Engineer: The target is a KTSC domain-containing protein from Bacillota: MKKIIGNLLYDTEKAEKIYSYRSKRKTGSFGAVNFYSWFDIDVYKTKKDNYFIYGCPSDEYKYSLKPFIEEFSEPEFKEILKKIDPDRYTEFGFDDIEEA

The starting binder is a nanobody: QWQLVESGGGLVQAGGSLRLSCTASGFTLKNLPAGWYRQTAGNEREWVALILFGDSIKYADSVKGRFTISRDNAKNTVYLQMNSLKPEDTAVYYCTAIVSTESGIWKNYWGQGTPVTVSS

This is the structural model for those sequences.
Amino acid sequence: MKKIIGNLLYDTEKAEKIYSYRSKRKTGSFGAVNFYSWFDIDVYKTKKDNYFIYGCPSDEYKYSLKPFIEEFSEPEFKEILKKIDPDRYTEFGFDDIEEA
Amino acid sequence: QWQLVESGGGLVQAGGSLRLSCTASGFTLKNLPAGWYRQTAGNEREWVALILFGDSIKYADSVKGRFTISRDNAKNTVYLQMNSLKPEDTAVYYCTAIVSTESGIWKNYWGQGTPVTVSS
Repeated sequence: MKKIIGNLLYDTEKAEKIYSYRSKRKTGSFGAVNFYSWFDIDVYKTKKDNYFIYGCPSDEYKYSLKPFIEEFSEPEFKEILKKIDPDRYTEFGFDDIEEA
Repeated sequence: QWQLVESGGGLVQAGGSLRLSCTASGFTLKNLPAGWYRQTAGNEREWVALILFGDSIKYADSVKGRFTISRDNAKNTVYLQMNSLKPEDTAVYYCTAIVSTESGIWKNYWGQGTPVTVSS
């Protein structure tokens, strides 16, 4: 999948998929009701060390949300790893965690 | 081109009834949230009756027992049956629905509105 954001082309076929996780994201609202859906999120890193995510809806509901590409960042990726997969944090080359 | 077109508004005496219709073109309303808002002069639009995902229905307290929302998927149309109308129901009534976008979110679409005047 490809997307242009500003002057940058993000292409899942030309970047390295480095991680995958599942996330519940707000998808909209109607009246006083907020909507959320589960997405399968793939984290990509380009050859220029830019991050982006590809999200695909993984809910089994009747409505069809479209997949998306969104800019992402190293700080955001670090926060995801700390939260859901801390044992693998150093496998990505991150060495900024100290013993308490 | 995606459109919502309202009809059925007008002038009615207090205690009377009106049926509003909203027909979608360019997209299918089936399984999508849709509903009715109303707006009086100088105020923001307020929801009145909503069909949510899974066909659950919500009404504003001020219209419960008097208004009924329904959908006819074959006609791609949402209705608002308004009974026992009061002068305070005087407003412009707007149809709205949500549609999936390319960004993994739902976007609200709005009709142009149909005026309803309830005289005493």

Numbering runs sequentially along each chain. How does the nanobody sit?

Analyst: These structures and outcomes are all computed, not measured. The binder gathers hydrophobic side chains around target Phe30 and Phe35. Its Pro33 and Ile98 touch both rings, Leu50 and Thr96 meet Phe30, and Phe53 meets Phe35. Framework residues Tyr37 and Trp47 contact target Gly31. In CDR3, Trp106 pairs its backbone with target Thr27 and lies against Phe35, Ser64 and Leu65.

Engineer: What happens with arginine in place of Ser100 and aspartate in place of Trp106, both in CDR3?

Analyst: The design ranks far worse, with no reliable binding pose. Ser100 had hydrogen-bonded to the backbone of target Lys66, and Trp106 covered hydrophobic surface. Charges probably suit that patch poorly, though neither mutation is tested alone.

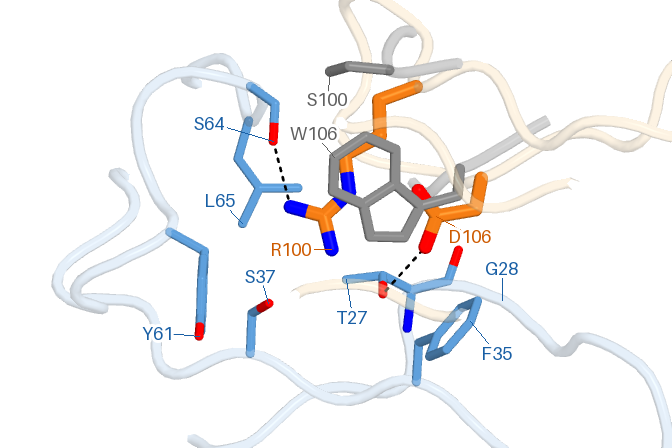
Arginine in place of Ser100 and aspartate in place of Trp106 near target Thr27, Phe35 and Leu65, with old side chains gray, new ones orange and target residues blue. Here and below, any dashes link polar atoms that lie close in one sampled model; only those that persist from model to model count as bonds in the text.

Engineer: And phenylalanine in place of Lys58 in CDR2, with leucine in place of Ile105 in CDR3?

Analyst: Predicted affinity is about the same. Leucine rests on target Thr27 as isoleucine did. Lys58 only grazed target Val33, and phenylalanine finds no lasting partner. Binder Leu52 gains contact with target Phe30, but the start remains the running best.

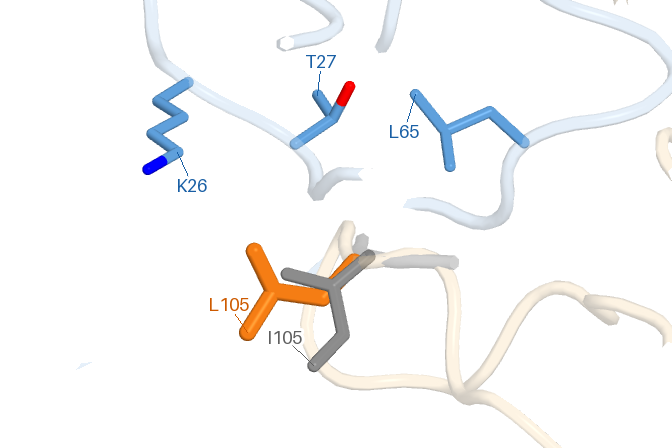
Leucine in place of Ile105, beside target Lys26, Thr27 and Leu65.

Engineer: What about leucine in place of Phe53 in CDR2, with tryptophan in place of Thr96 in CDR3?

Analyst: This design is far less likely to bind, by the model, and has no dependable pose. Leucine removes a ring beside target Phe35, while tryptophan may crowd target Phe30. Either could be responsible.

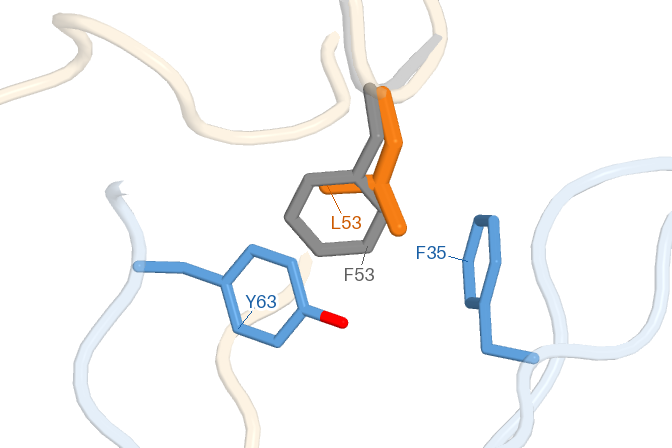
Leucine in place of Phe53, overlaid on the earlier pose near target Phe35 and Tyr63.

Engineer: Glycine in place of Phe53, alone?

Analyst: The predicted effect is strongly negative, and the binder's placement becomes uncertain. Glycine leaves nothing to lie against target Phe35 and may also loosen CDR2.

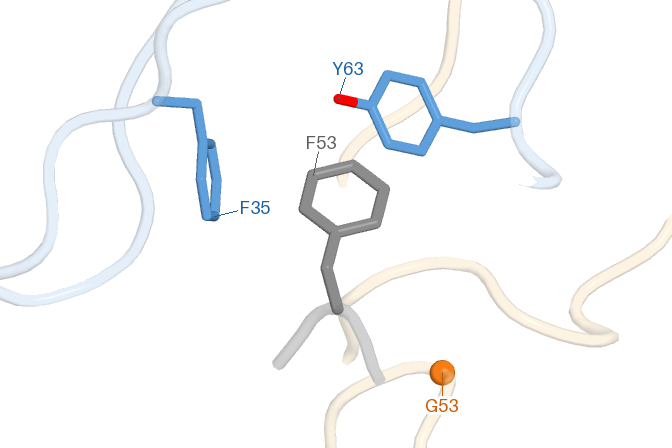
Glycine in place of Phe53, overlaid on the earlier pose near target Phe35 and Tyr63.

Engineer: How about arginine in place of Ile98, in CDR3?

Analyst: That is expected to reduce affinity sharply. No convincing pose emerges. Isoleucine touched target Phe30 and Phe35, and burying a charge against those rings is probably costly.

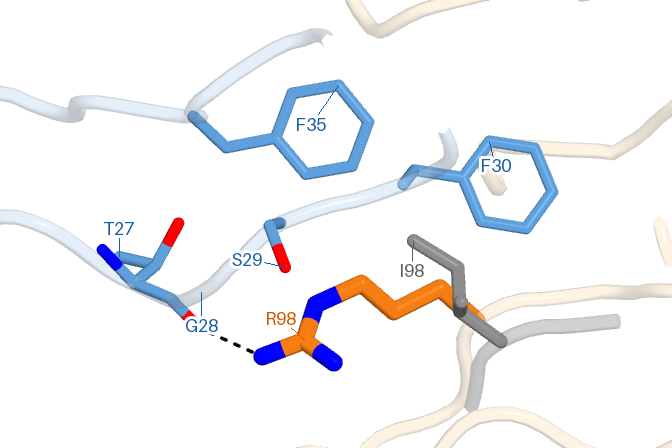
Arginine in place of Ile98, near target Ser29, Phe30 and Phe35.

Engineer: Leucine in place of Gly35 in CDR1, with glutamine in place of Thr101 in CDR3?

Analyst: The pair ranks far worse and yields no trustworthy pose. Binder Gly35 only brushed target Phe30, as Thr101 did target Lys66. Leucine may lack room, but such faint contacts cannot settle the cause.

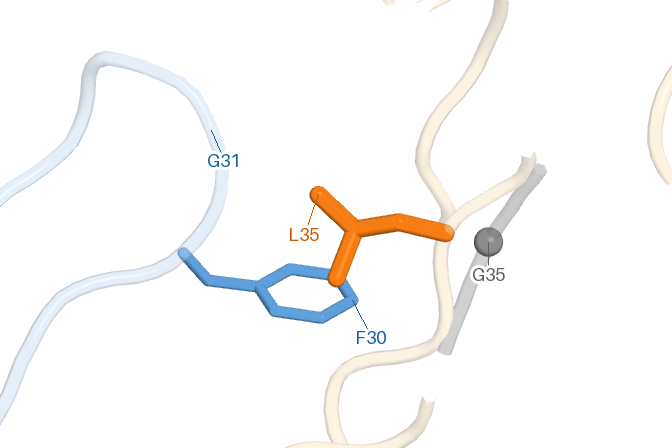
Leucine in place of Gly35, overlaid on the earlier pose near target Phe30 and Gly31.

Engineer: What does valine in place of Ser103 do in CDR3?

Analyst: Predicted affinity is lower. Both serine and valine merely skim target Lys3 and Phe68, so the contacts do not explain the drop.

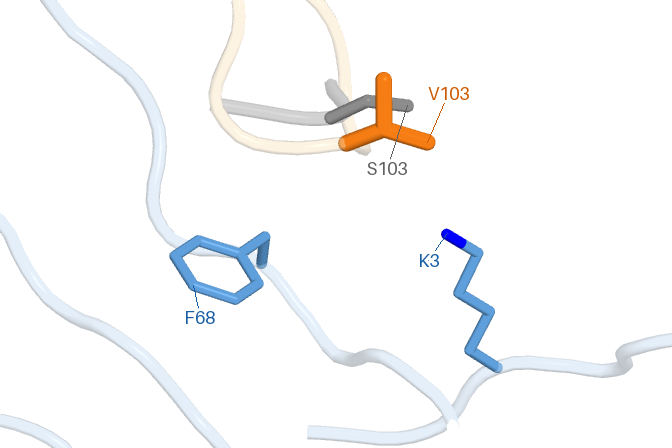
Valine in place of Ser103, near target Lys3 and Phe68.

Engineer: And tyrosine in place of binder Ile98?

Analyst: It ranks far worse, without a settled pose. An aromatic side chain might seem a natural partner for target Phe30 and Phe35, but the rigid ring and its hydroxyl probably cannot fit where isoleucine did.

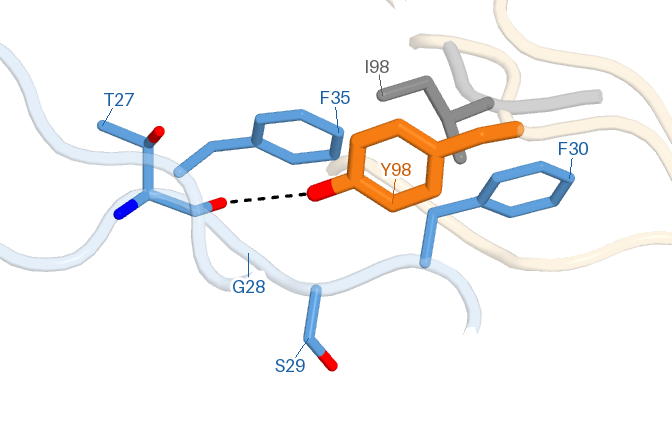
Tyrosine in place of Ile98, near target Ser29, Phe30 and Phe35.

Engineer: Glycine in place of Pro33, in CDR1?

Analyst: Predicted affinity is much lower, and the model cannot place the binder reliably. Proline lay against target Phe30 and Phe35. Glycine likely gives up both that surface and proline's stiffening of the loop. The start is still the running best.

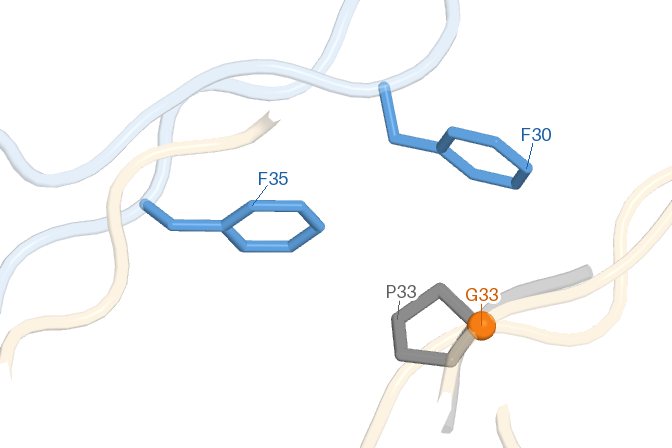
Glycine in place of Pro33, overlaid on the earlier pose near target Phe30 and Phe35.

Engineer: What about tryptophan in place of binder Ser103?

Analyst: This mutation is expected to enhance affinity, and it joins the running best. Where serine hardly reached the target, tryptophan lies against Lys3 and Ile5, and binder Glu102 gains a backbone hydrogen bond to that lysine. Given valine's result, the benefit seems to need the indole's reach and broad face, beyond simple hydrophobicity.

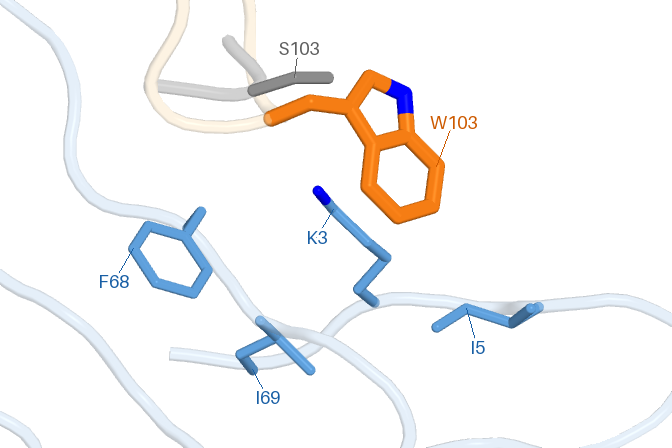
Tryptophan in place of Ser103, near target Lys3, Ile5 and Phe68.

Engineer: On that design, methionine in place of Ile98?

Analyst: The predicted effect is positive, so methionine is carried forward. It touches target Phe30 and Phe35 just as isoleucine did, although binder Trp106 loses a hydrogen bond to target Thr27. A flexible, unbranched, nonpolar chain may simply settle against the rings more comfortably.

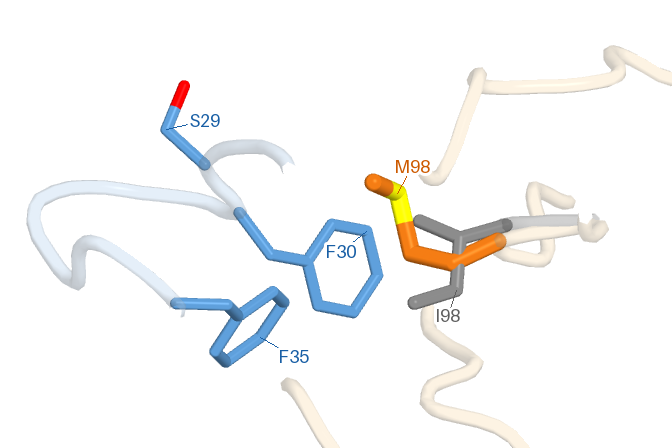
Methionine in place of Ile98, near target Ser29, Phe30 and Phe35.

Engineer: Tyrosine in place of Ile51 in CDR2, with valine in place of Met98?

Analyst: That design ranks worse than the running best. Valine keeps target Phe30 but loses Phe35, and binder Leu52 also parts from Phe30. Position 51 scarcely meets the target either way. Valine may be too short, though the tyrosine could contribute.

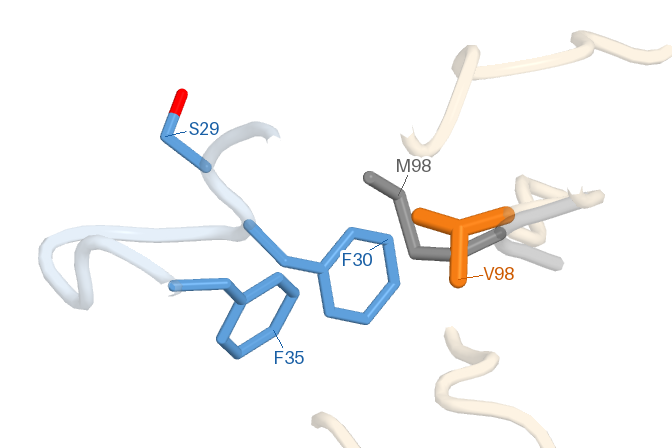
Valine in place of Met98, near target Ser29, Phe30 and Phe35.

Engineer: How does tryptophan in place of binder Ser100 fare?

Analyst: It is less likely to bind, by the model. Tryptophan keeps serine's contacts with target Leu65 and Lys66, including the hydrogen bond, and adds Thr27 and Phe39. Binder Asn31, Phe53 and Trp106 gain target Tyr63, but Phe53 loses target Tyr61 and Trp106 loses target Ser64. The bulk may displace its neighbors at a cost the added contacts do not repay.

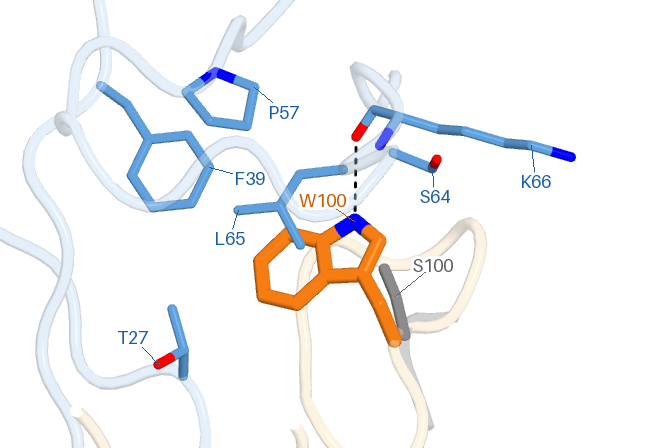
Tryptophan in place of Ser100, near target Thr27, Phe39, Leu65 and Lys66.

Engineer: Threonine in place of Ile105 and tyrosine in place of Trp106, in CDR3?

Analyst: Predicted affinity is higher, and both enter the running best. Threonine still rests on target Thr27. Tyrosine keeps the backbone pairing there and the contact with Leu65, gives up packing against Phe35 and Ser64, and hydrogen-bonds to the backbone of target Tyr63. Binder Ser100 and Asn108 gain hydrogen bonds to the backbones of target Ser64 and Ser29, respectively, while binder Pro33 loses Phe35. The new polar contacts may outweigh the lost packing, but neither mutation can be credited alone.

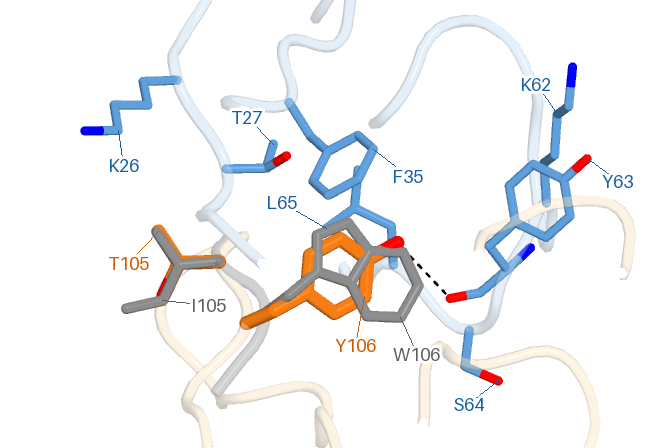
Threonine in place of Ile105 and tyrosine in place of Trp106, near target Thr27, Tyr63 and Leu65.

Engineer: In CDR2, isoleucine in place of Leu50 with glutamate in place of Phe53?

Analyst: Together they are expected to reduce affinity. Isoleucine reaches target Phe35 as well as Phe30. Glutamate trades the ring's contacts with target Phe35 and Tyr63 for a salt bridge to Lys62 and a hydrogen bond to Ser64. Binder Pro33 and Leu52 lose Phe30, and Tyr106 loses its bond to Tyr63. The salt bridge may be poor compensation, though the mutations' effects are not separated.

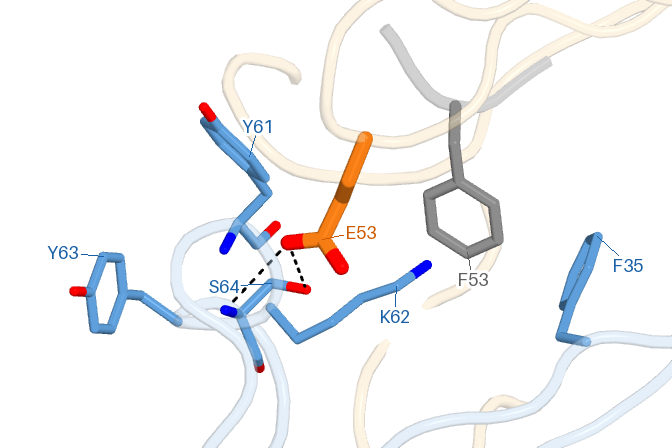
Glutamate in place of Phe53, near target Phe35, Lys62, Tyr63 and Ser64.

Engineer: And glycine in place of binder Ser100?

Analyst: The predicted effect is negative. Glycine still hydrogen-bonds to target Ser64 through its backbone, but serine's packing there disappears, as does the bond from binder Asn108 to target Ser29. Extra flexibility may unsettle CDR3.

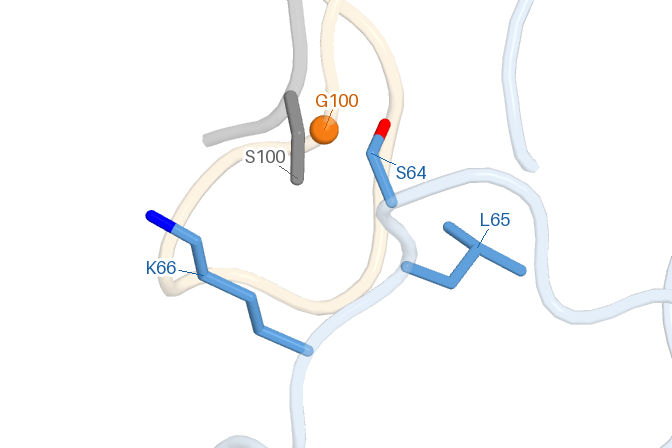
Glycine in place of Ser100, near target Ser64, Leu65 and Lys66.

Engineer: Which design comes out best overall?

Analyst: The one with methionine in place of Ile98, tryptophan in place of Ser103, threonine in place of Ile105 and tyrosine in place of Trp106. It ranks far better than the start, and its interface is predicted with confidence.

Its sequence is: QWQLVESGGGLVQAGGSLRLSCTASGFTLKNLPAGWYRQTAGNEREWVALILFGDSIKYADSVKGRFTISRDNAKNTVYLQMNSLKPEDTAVYYCTAMVSTEWGTYKNYWGQGTPVTVSS

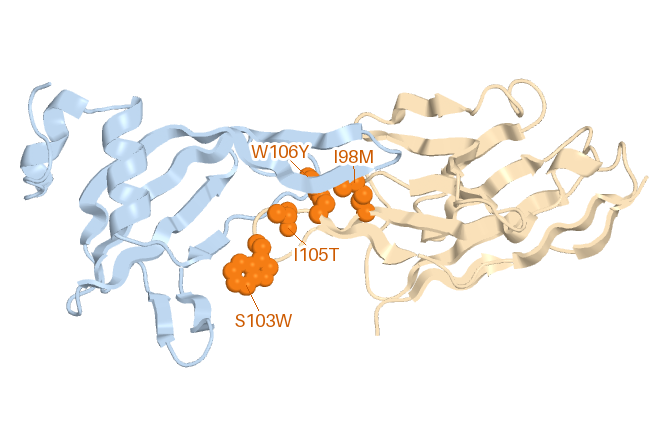
The whole final complex, with the target pale blue, the binder pale orange and side chains that differ from the start as orange spheres.

Engineer: So what does this target want from a binder?

Analyst: The predictions favor a close nonpolar fit around target Phe30 and Phe35, with proline at binder position 33, phenylalanine at 53 and flexible methionine at 98, supported by Leu50, Leu52 and Thr96. In CDR3, they favor a large aromatic at 103 to reach target Lys3 and Ile5, a small hydrogen-bonding serine at 100, and Thr105 together with Tyr106 along target Thr27.

They disfavor charge or a bulky ring at binder position 98, glycine at 33, 53 or 100, tryptophan at 100 and valine at 103. Designs with acidic residues at 53 or 106 also rank worse, though each carries a second mutation.